Student: The target is polyketide cyclase from Mycobacterium: MTSEFRVERVTSAAPELIYSILAEAAAWKEWAPLVSYSELVRQGTPDPLGAGAVRRIGGLGFLRVDEEILESRPPHYHRYTAVRGIPVSNYLGEVHLDPAEGGTRLVWTGSFEPRVPGSGRLLATSLGLVIGAIANRAIALAERDASTR

The starting binder is: QISEEELKKFNKEAIKQMEKLIEQAEKKGEDEDYIKKLKEALKFAKNSDNKSPLKSAVFFILFLFFLSSQ

Predicted complex (target, then binder):
């Protein structure tokens, strides 16, 4: 059974700035909540941060998630999968960054099959809270950077 | 975006699901030391006055990760 989460935010920051913050895999440990490890472990082609790129994001000292970028259309969209590190199968994540009233509307969704039977609803809520916190911090960073330009 | 009421409901539901998962593991005859560790994690979750949505979510994800890695 497929479970889903959806996070939506509106910000004054431009799509290009938010996109670059989310796409720069190696820098996540500098800003993302609870992230202490971040690395681009494989470059995409032709864009090093695009399709084929694999990012390794980790926290709590031992937990690591590897994510592969499946499609990248800067600055408005990327789609990725989680290849290991969370208790799900067939994870598909999507980020949309659309122009909205002098800024950006961010929509971040994920779909997956939970590995633990019956855990789908609460796991979807949990992942939504985590992704929401990440989105909040990326937006805060983007808004701070925009104000210094 | 998550209210105090929604967080309390989430924590209550998460604990209830952990209890169910432990009961299922016992019914399957899983290792006694493994069951004991799951029960210790549940007791810790029940005794925590966790008011952080992010920490609650991460704890639940980690619990499921432990369970799925068995």
């Amino acid at each position: 059974m497929t479970s889903e989460f959806r996070v939506e935010r509106v910000t004054s920051a431009a799509p290009e700035l938010i996109y670059s913050i989310l796409a720069e895999a190696a820098a996540w440990k500098e800003w993302a909540p609870l992230v202490s490890y971040s690395e681009l472990v494989r470059q995409g082609t032709p864009d090093p941060l695009g399709a084929g790129a694999v990012r390794r994001i980790g926290g709590l000292g031992f937990l690591r998630v590897d994510e592969e970028i499946l499609e990248s259309r800067p600055p408005h969209y990327h789609r990725y999968t989680a290849v290991r590190g969370i208790p799900v199968s067939n994870y598909l994540g999507e980020v949309h960054l659309d122009p909205a009233e002098g800024g950006t509307r961010l929509v971040w969704t994920g779909s997956f099959e939970p590995r633990v039977p019956g855990s789908g609803r609460l796991l979807a809520t949990s992942l939504g809270l985590v992704i929401g916190a990440i989105a909040n911090r990326a937006i805060a960073l983007a808004e701070r950077d925009a104000s210094t330009r | 975006q998550i209210s105090e009421e929604e967080l309390k409901k989430f924590n209550k539901e998460a604990i209830k699901q952990m209890e169910k998962l432990i009961e299922q593991a016992e019914k399957k005859g899983e290792d006694e030391d493994y069951i004991k560790k799951l029960k210790e994690a549940l007791k810790f979750a029940k005794n925590s006055d966790n008011k952080s949505p992010l920490k609650s979510a991460v704890f639940f994800i980690l619990f499921l990760f432990f369970l799925s890695s068995q």

Tutor: Every structure and outcome here comes from computational prediction, with nothing measured in an experiment.

Student: What do L54F and F60I do to the starting binder?

Tutor: They are predicted to weaken binding. In the binder's third helix, F54 meets the same target residues as leucine, P33, L34, V130 and A133, so its bulk reaches nothing new. The smaller I60 keeps target L122 but loses L123. Either swap could be responsible, and the starting design remains the current lead.

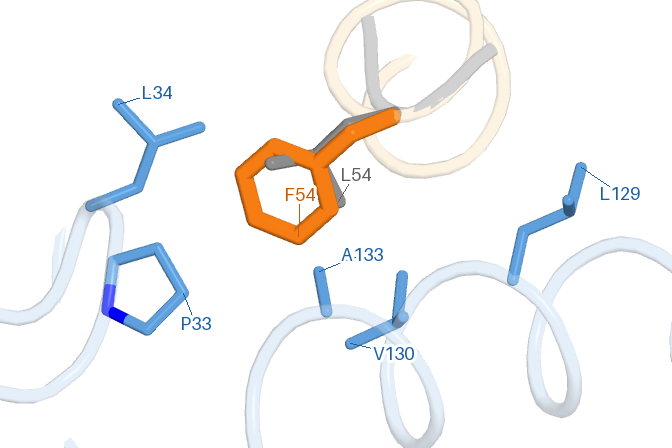
L54F beside target P33, L34, V130 and A133, with the old side chain gray, the new one orange and target residues blue. Throughout, dashed lines are the polar contacts of just the one model drawn; a bond that most other predictions lack is treated as absent in the text.

Student: What about F10Y, F60W and I61M?

Tutor: Predicted binding is reduced. F10, in the binder's first helix, lies against target L122 and T125, whereas tyrosine only grazes L122. W60 loses target L123, and binder Q17 loses its hydrogen bond to the backbone of target G118. M61 adds target V130, apparently too little to compensate.

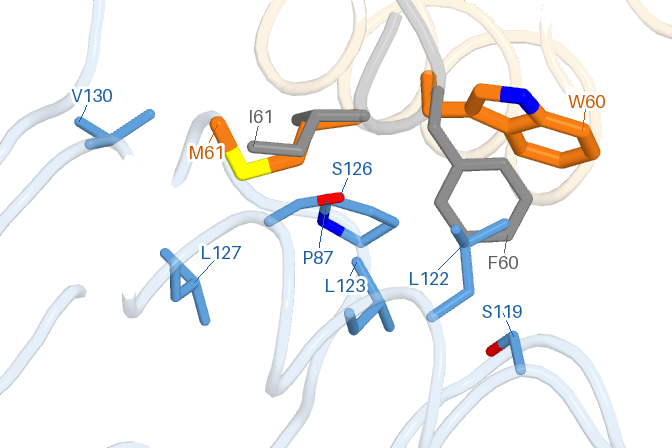
I61M and F60W with target L122, L123, S126, L127 and V130.

Student: And E13F, A57M, L62Y and L64F together?

Tutor: This variant is expected to be a weaker binder. Some contacts grow: F13 reaches target R121 and T125, F64 adds target L122, and Y62 hydrogen bonds to the backbone of target L60. M57 keeps alanine's partners. However, binder Q17 loses its hydrogen bond and binder L21 leaves target V116, so the added bulk may disturb the fit elsewhere.

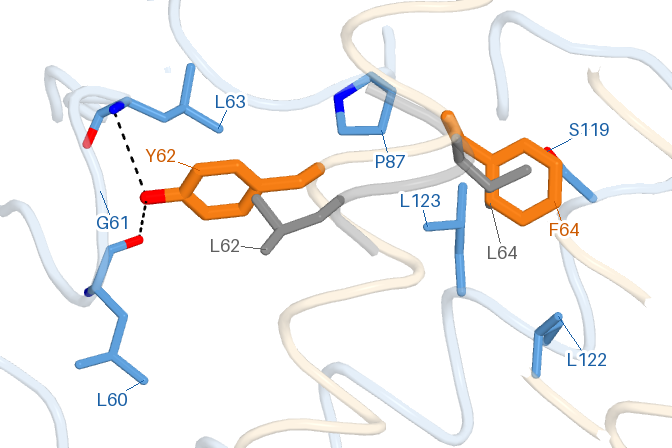
L64F and L62Y near target L60, L63, P87, L122 and L123.

Student: How does A45V with L62I fare?

Tutor: Predicted binding is improved, and this becomes the current lead. Binder position 62 trades target L60 for target F62 while keeping L63, and binder S68 picks up target R115. Isoleucine's shape may suit that greasy strand better. Position 45, in the second helix, has no lasting target contact either way, though an indirect contribution is possible.

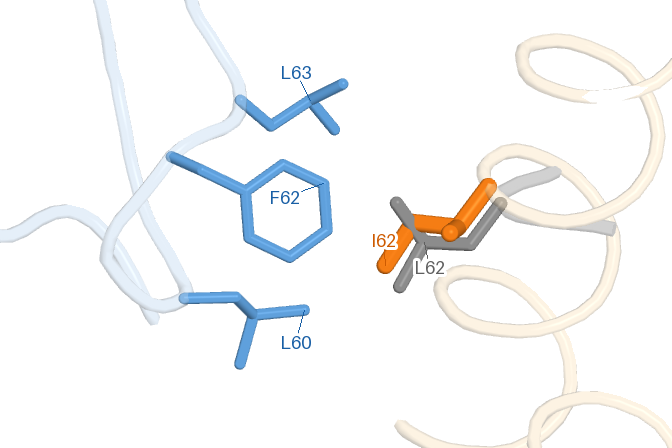
L62I alongside target L60, F62 and L63.

Student: What happens with Q17D and L67Q?

Tutor: Predicted binding falls sharply. Binder Q17 hydrogen bonds to the backbone of target G118 and touches S119 and L122; the shorter, charged aspartate merely brushes L122. Q67 still meets target V116, but brings a polar group to a hydrophobic partner, and binder L21 loses that same valine. Both swaps plausibly cost something.

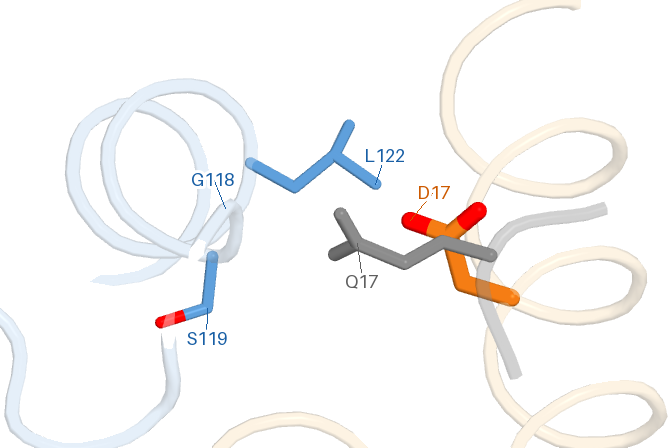
Q17D near target G118, S119 and L122.

Student: What if the swaps are F10M and P53M?

Tutor: They are predicted to weaken binding. Binder F10 spans target L122, T125 and S126, while methionine holds only L122. Binder E13 also loses its salt bridge to target R121, and Q17 its hydrogen bond. Position 53 just skims target L129 before and after, so the missing ring is the likelier cause.

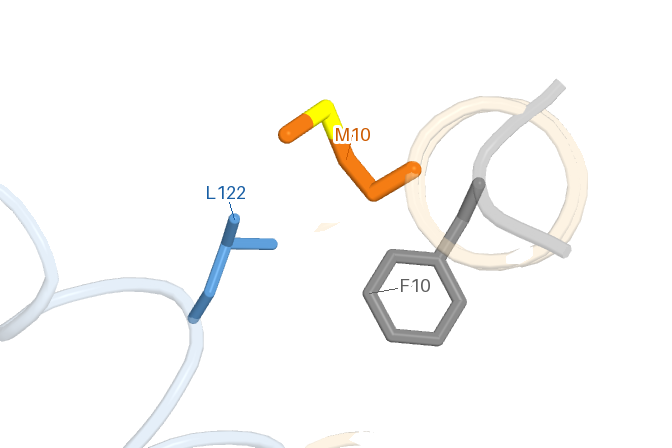
F10M beside target L122, with the old binder laid onto the new pose.

Student: How about F10D, A57E and I62V?

Tutor: The variant is expected to be a much weaker binder. It cannot be placed reliably on the target, so its contacts are unknown. In the current lead, F10 and A57 both face the target helix bearing S126, and burying carboxylates there would probably be costly. The effect of shortening binder I62 cannot be separated out.

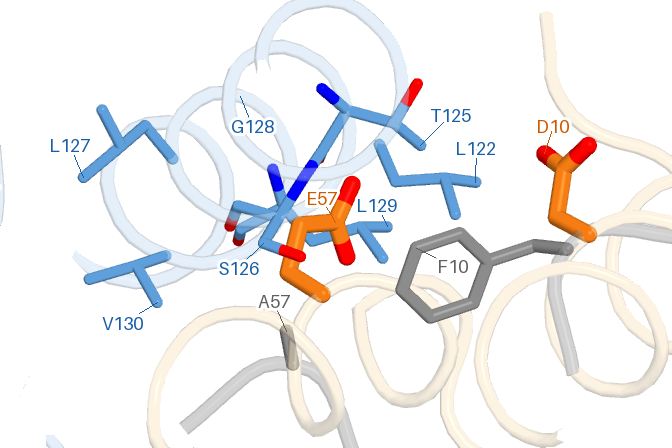
A57E and F10D near target L122, T125, S126 and L129, with the variant laid onto the earlier design's pose.

Student: What comes of A14L and L54M?

Tutor: Predicted binding is reduced. L14 meets target L122 more fully than alanine does, and M54 keeps target L34, V130 and A133 while adding P33. These contacts don't explain the decline.

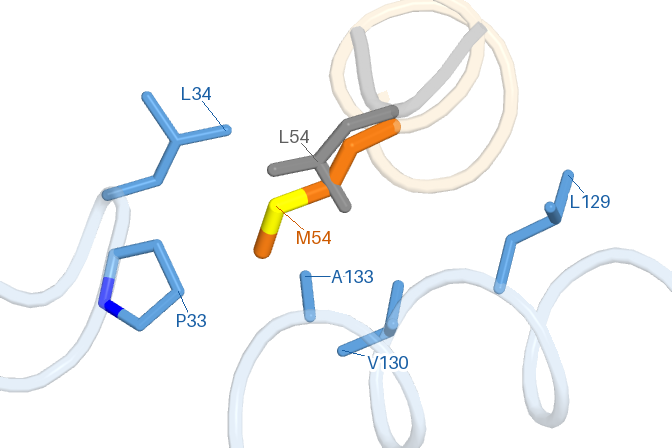
L54M among target P33, L34, V130 and A133.

Student: And L21P with I61K?

Tutor: That pair is predicted to weaken binding greatly. Binder position 21 loses target V116, and proline can also disrupt the first helix. I61 rests against target S126 and L127, while lysine touches L123 instead and brings a charge into largely hydrophobic surroundings. Binder I62 and S68 lose target F62 and R115 as well.

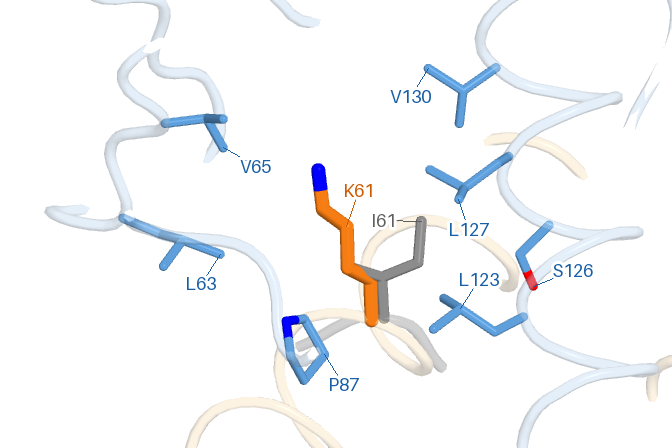
I61K near target L123, S126 and L127.

Student: What do F10I, L54E and L64I give?

Tutor: A much weaker binder, by prediction. I10 retains only target T125. E54 loses target V130 and sets a carboxylate beside the nonpolar L34 and A133. I64 keeps leucine's partners, so I suspect the other two swaps more.

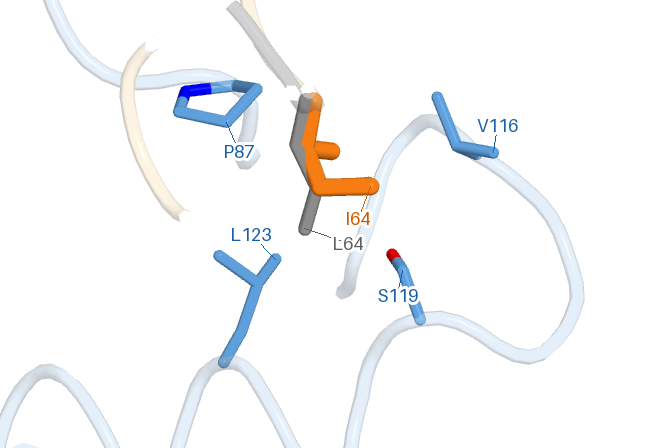
L64I with target P87, V116, S119 and L123.

Student: What about E13D, Q17H and F65Y?

Tutor: These are predicted to strengthen binding, and all are carried into the current lead. D13 preserves the salt bridge to target R121, though it leaves L122. H17 hydrogen bonds to target S119 in place of G118 and still touches L122. Y65 adds target L63 to its contact with G85. Histidine may suit this spot by combining a flat ring with a polar group, but no swap can be credited alone.

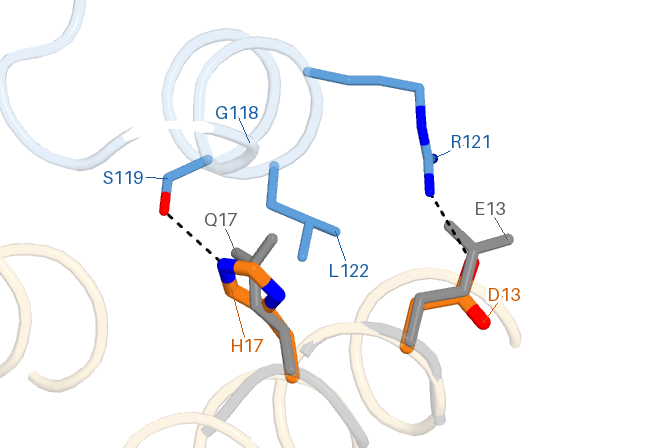
Q17H and E13D beside target G118, S119, R121 and L122.

Student: How do I2L, L64V and L67A compare?

Tutor: Predicted binding is essentially unchanged, so the current lead stays. V64 still reaches target P87, V116, S119 and L123, suggesting that a smaller aliphatic side chain can serve there. A67 only grazes target V116, and L2, like isoleucine, makes glancing contact with target T125 and L129.

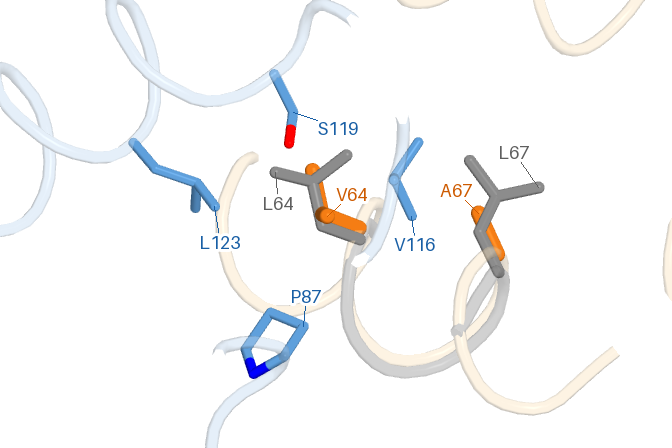
L64V and L67A near target P87, V116, S119 and L123.

Student: And E23A, I35V, K55P and F60N?

Tutor: Predicted binding holds about level, and the swaps are not kept. Binder positions 23 and 35 make no lasting target contact, P55 gives up target L34, and N60 still touches target L122. Binder F10 loses target T125 and S126, while the binder's N-terminus gains R121 and L122, which may compensate. Here, position 60 manages without a ring.

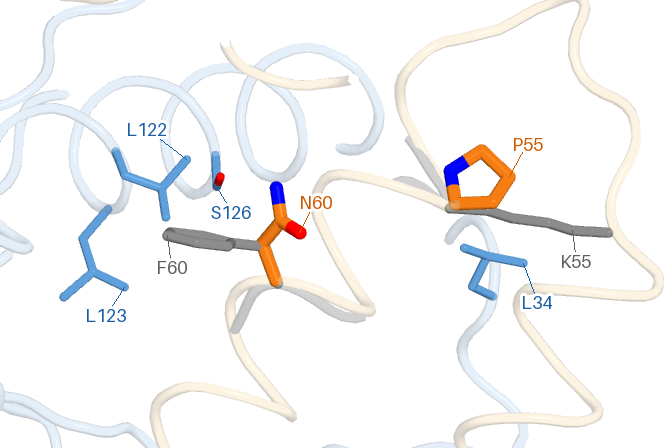
F60N and K55P with target L34, L122, L123 and S126.

Student: What is the result of A14N, H17S, F59I and F60W?

Tutor: Predicted binding is greatly reduced. S17 loses histidine's hydrogen bond to target S119 and its contact with L122, probably because it is too short. Binder I59 no longer reaches target L60. N14 and W60 both touch target L122, but binder F10 slips off S126 and L129.

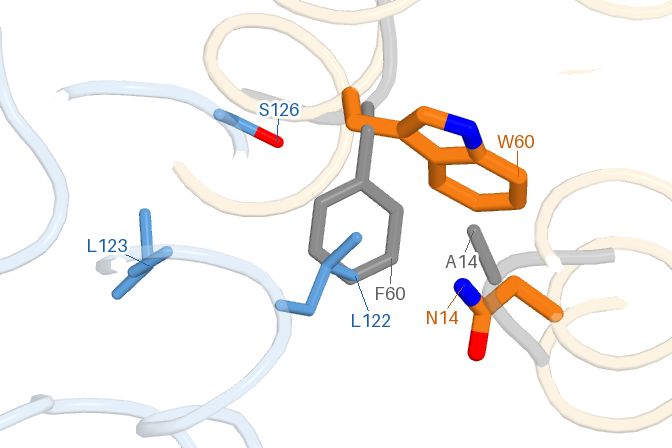
F60W and A14N around target L122, L123 and S126.

Student: What about L21T, F60N and F66Y?

Tutor: This variant is expected to be a far weaker binder. T21 loses target V116, Y66 loosens its contact with target F62, and the salt bridge from binder D13 to target R121 disappears. N60 gains a hydrogen bond to target S126. Since F60N also appears in a level variant, suspicion falls more on the other swaps.

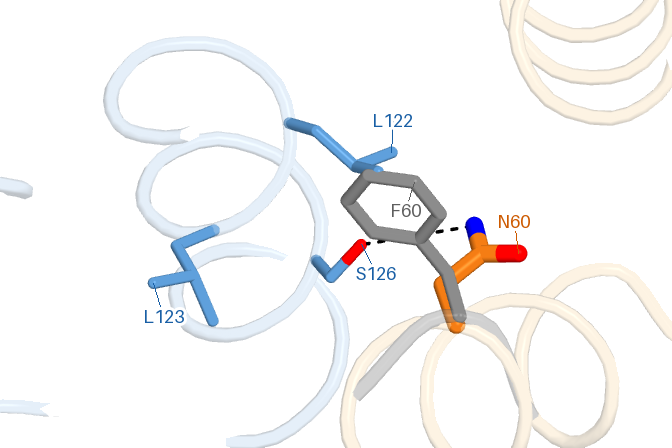
F60N beside target L122, L123 and S126.

Student: How does the binder fare with I2A, L21E, F59L and F66V?

Tutor: The swaps are predicted to weaken binding substantially. E21 offers hydrophobic target V116 a charge and hardly reaches it. A2 and V66 lose their target contacts, while L59 keeps target L60. Replacing binder L21 repeatedly accompanies a large predicted loss, suggesting that its cover of V116 matters, although it is never changed alone.

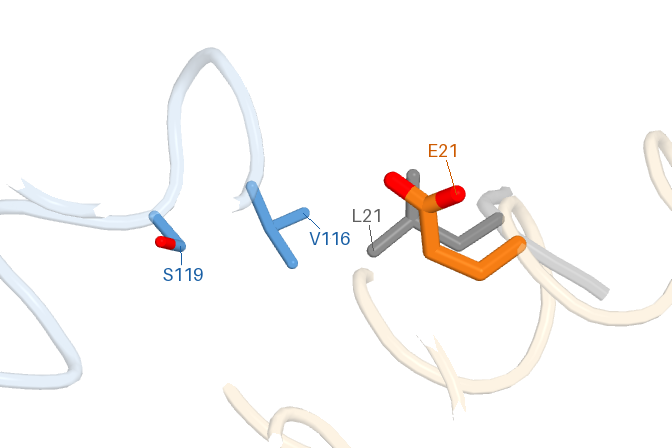
L21E near target V116 and S119.

Student: And F10H, L64M and L67Q?

Tutor: Predicted binding drops steeply. H10 hydrogen bonds to target S126 but loses L129, and a more polar ring may suit this leucine-flanked surface poorly. M64 loses target S119, as does binder H17. Q67 again places an amide against target V116, so blame may be shared.

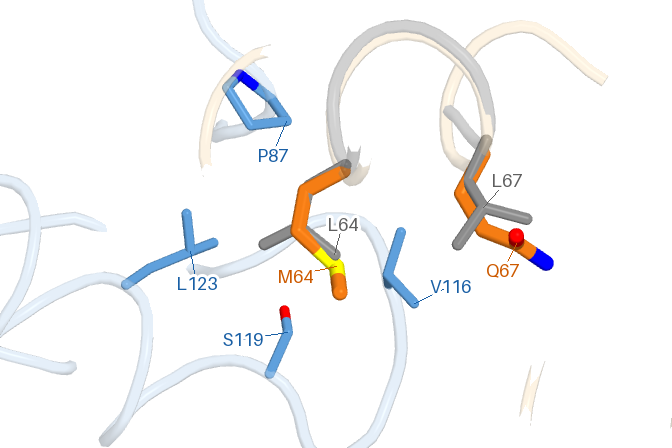
L64M and L67Q with target P87, V116, S119 and L123.

Student: What do I2L, E23A, K55V and L67A do?

Tutor: The variant is expected to be a stronger binder and becomes the current lead. L2 settles against target L129, and binder D13 gains target L122. V55 gives up target L34, A67 only brushes target V116, and A23 stays off the interface. I2L and L67A also occur in a level variant, as does E23A, so the gain may depend on K55V or on the combination. The contacts explain it only partly.

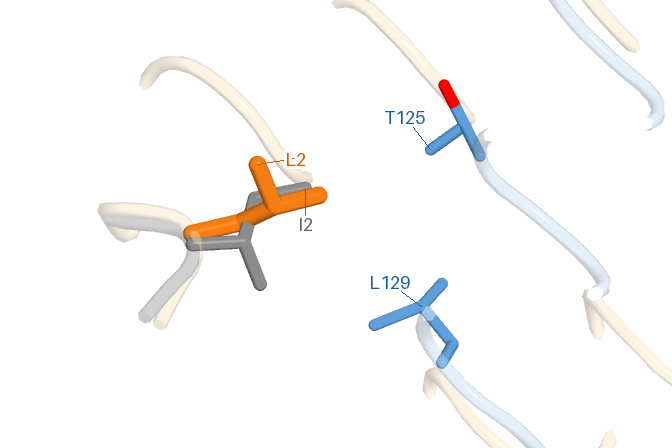
I2L beside target T125 and L129.

Student: Which design is best overall?

Tutor: That last variant, with a confidently modelled interface and predicted binding far above the start. It carries I2L, E13D, Q17H, E23A, A45V, K55V, L62I, F65Y and L67A: QLSEEELKKFNKDAIKHMEKLIAQAEKKGEDEDYIKKLKEALKFVKNSDNKSPLVSAVFFIIFLYFASSQ

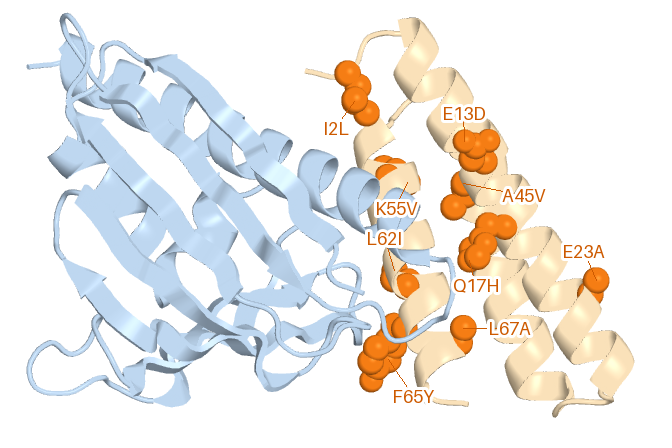
The final complex, with the target pale blue, the binder pale orange and side chains that differ from the start as orange spheres.

Student: So what does this target want from a binder?

Tutor: The predictions favor hydrophobic cover of the target helix running from S119 to A133. On the binder, that means phenylalanine at 10 across target L122 to L129, leucine at 54 by target L34 and V130, alanine at 57 by target S126, and isoleucine at 61 by target L127. Binder 64 takes leucine or valine near target P87 and V116, isoleucine at 62 suits target F62 and L63, and tyrosine at 65 sits by target G85. Leucine at 21 and phenylalanine at 59 and 66 look worth keeping.

Among polar residues, they favor an acid at binder 13 for target R121, and histidine or glutamine at 17 near target S119. Binder 60 can tolerate asparagine, and 67 alanine.

They disfavor charges at binder 10, 21, 54, 57 and 61, short side chains at 17, glutamine at 67, tryptophan at 60, and proline or threonine at 21. Extra bulk or a new hydrogen bond does not reliably improve predicted binding. Because the swaps come in groups, each of these preferences is an inference.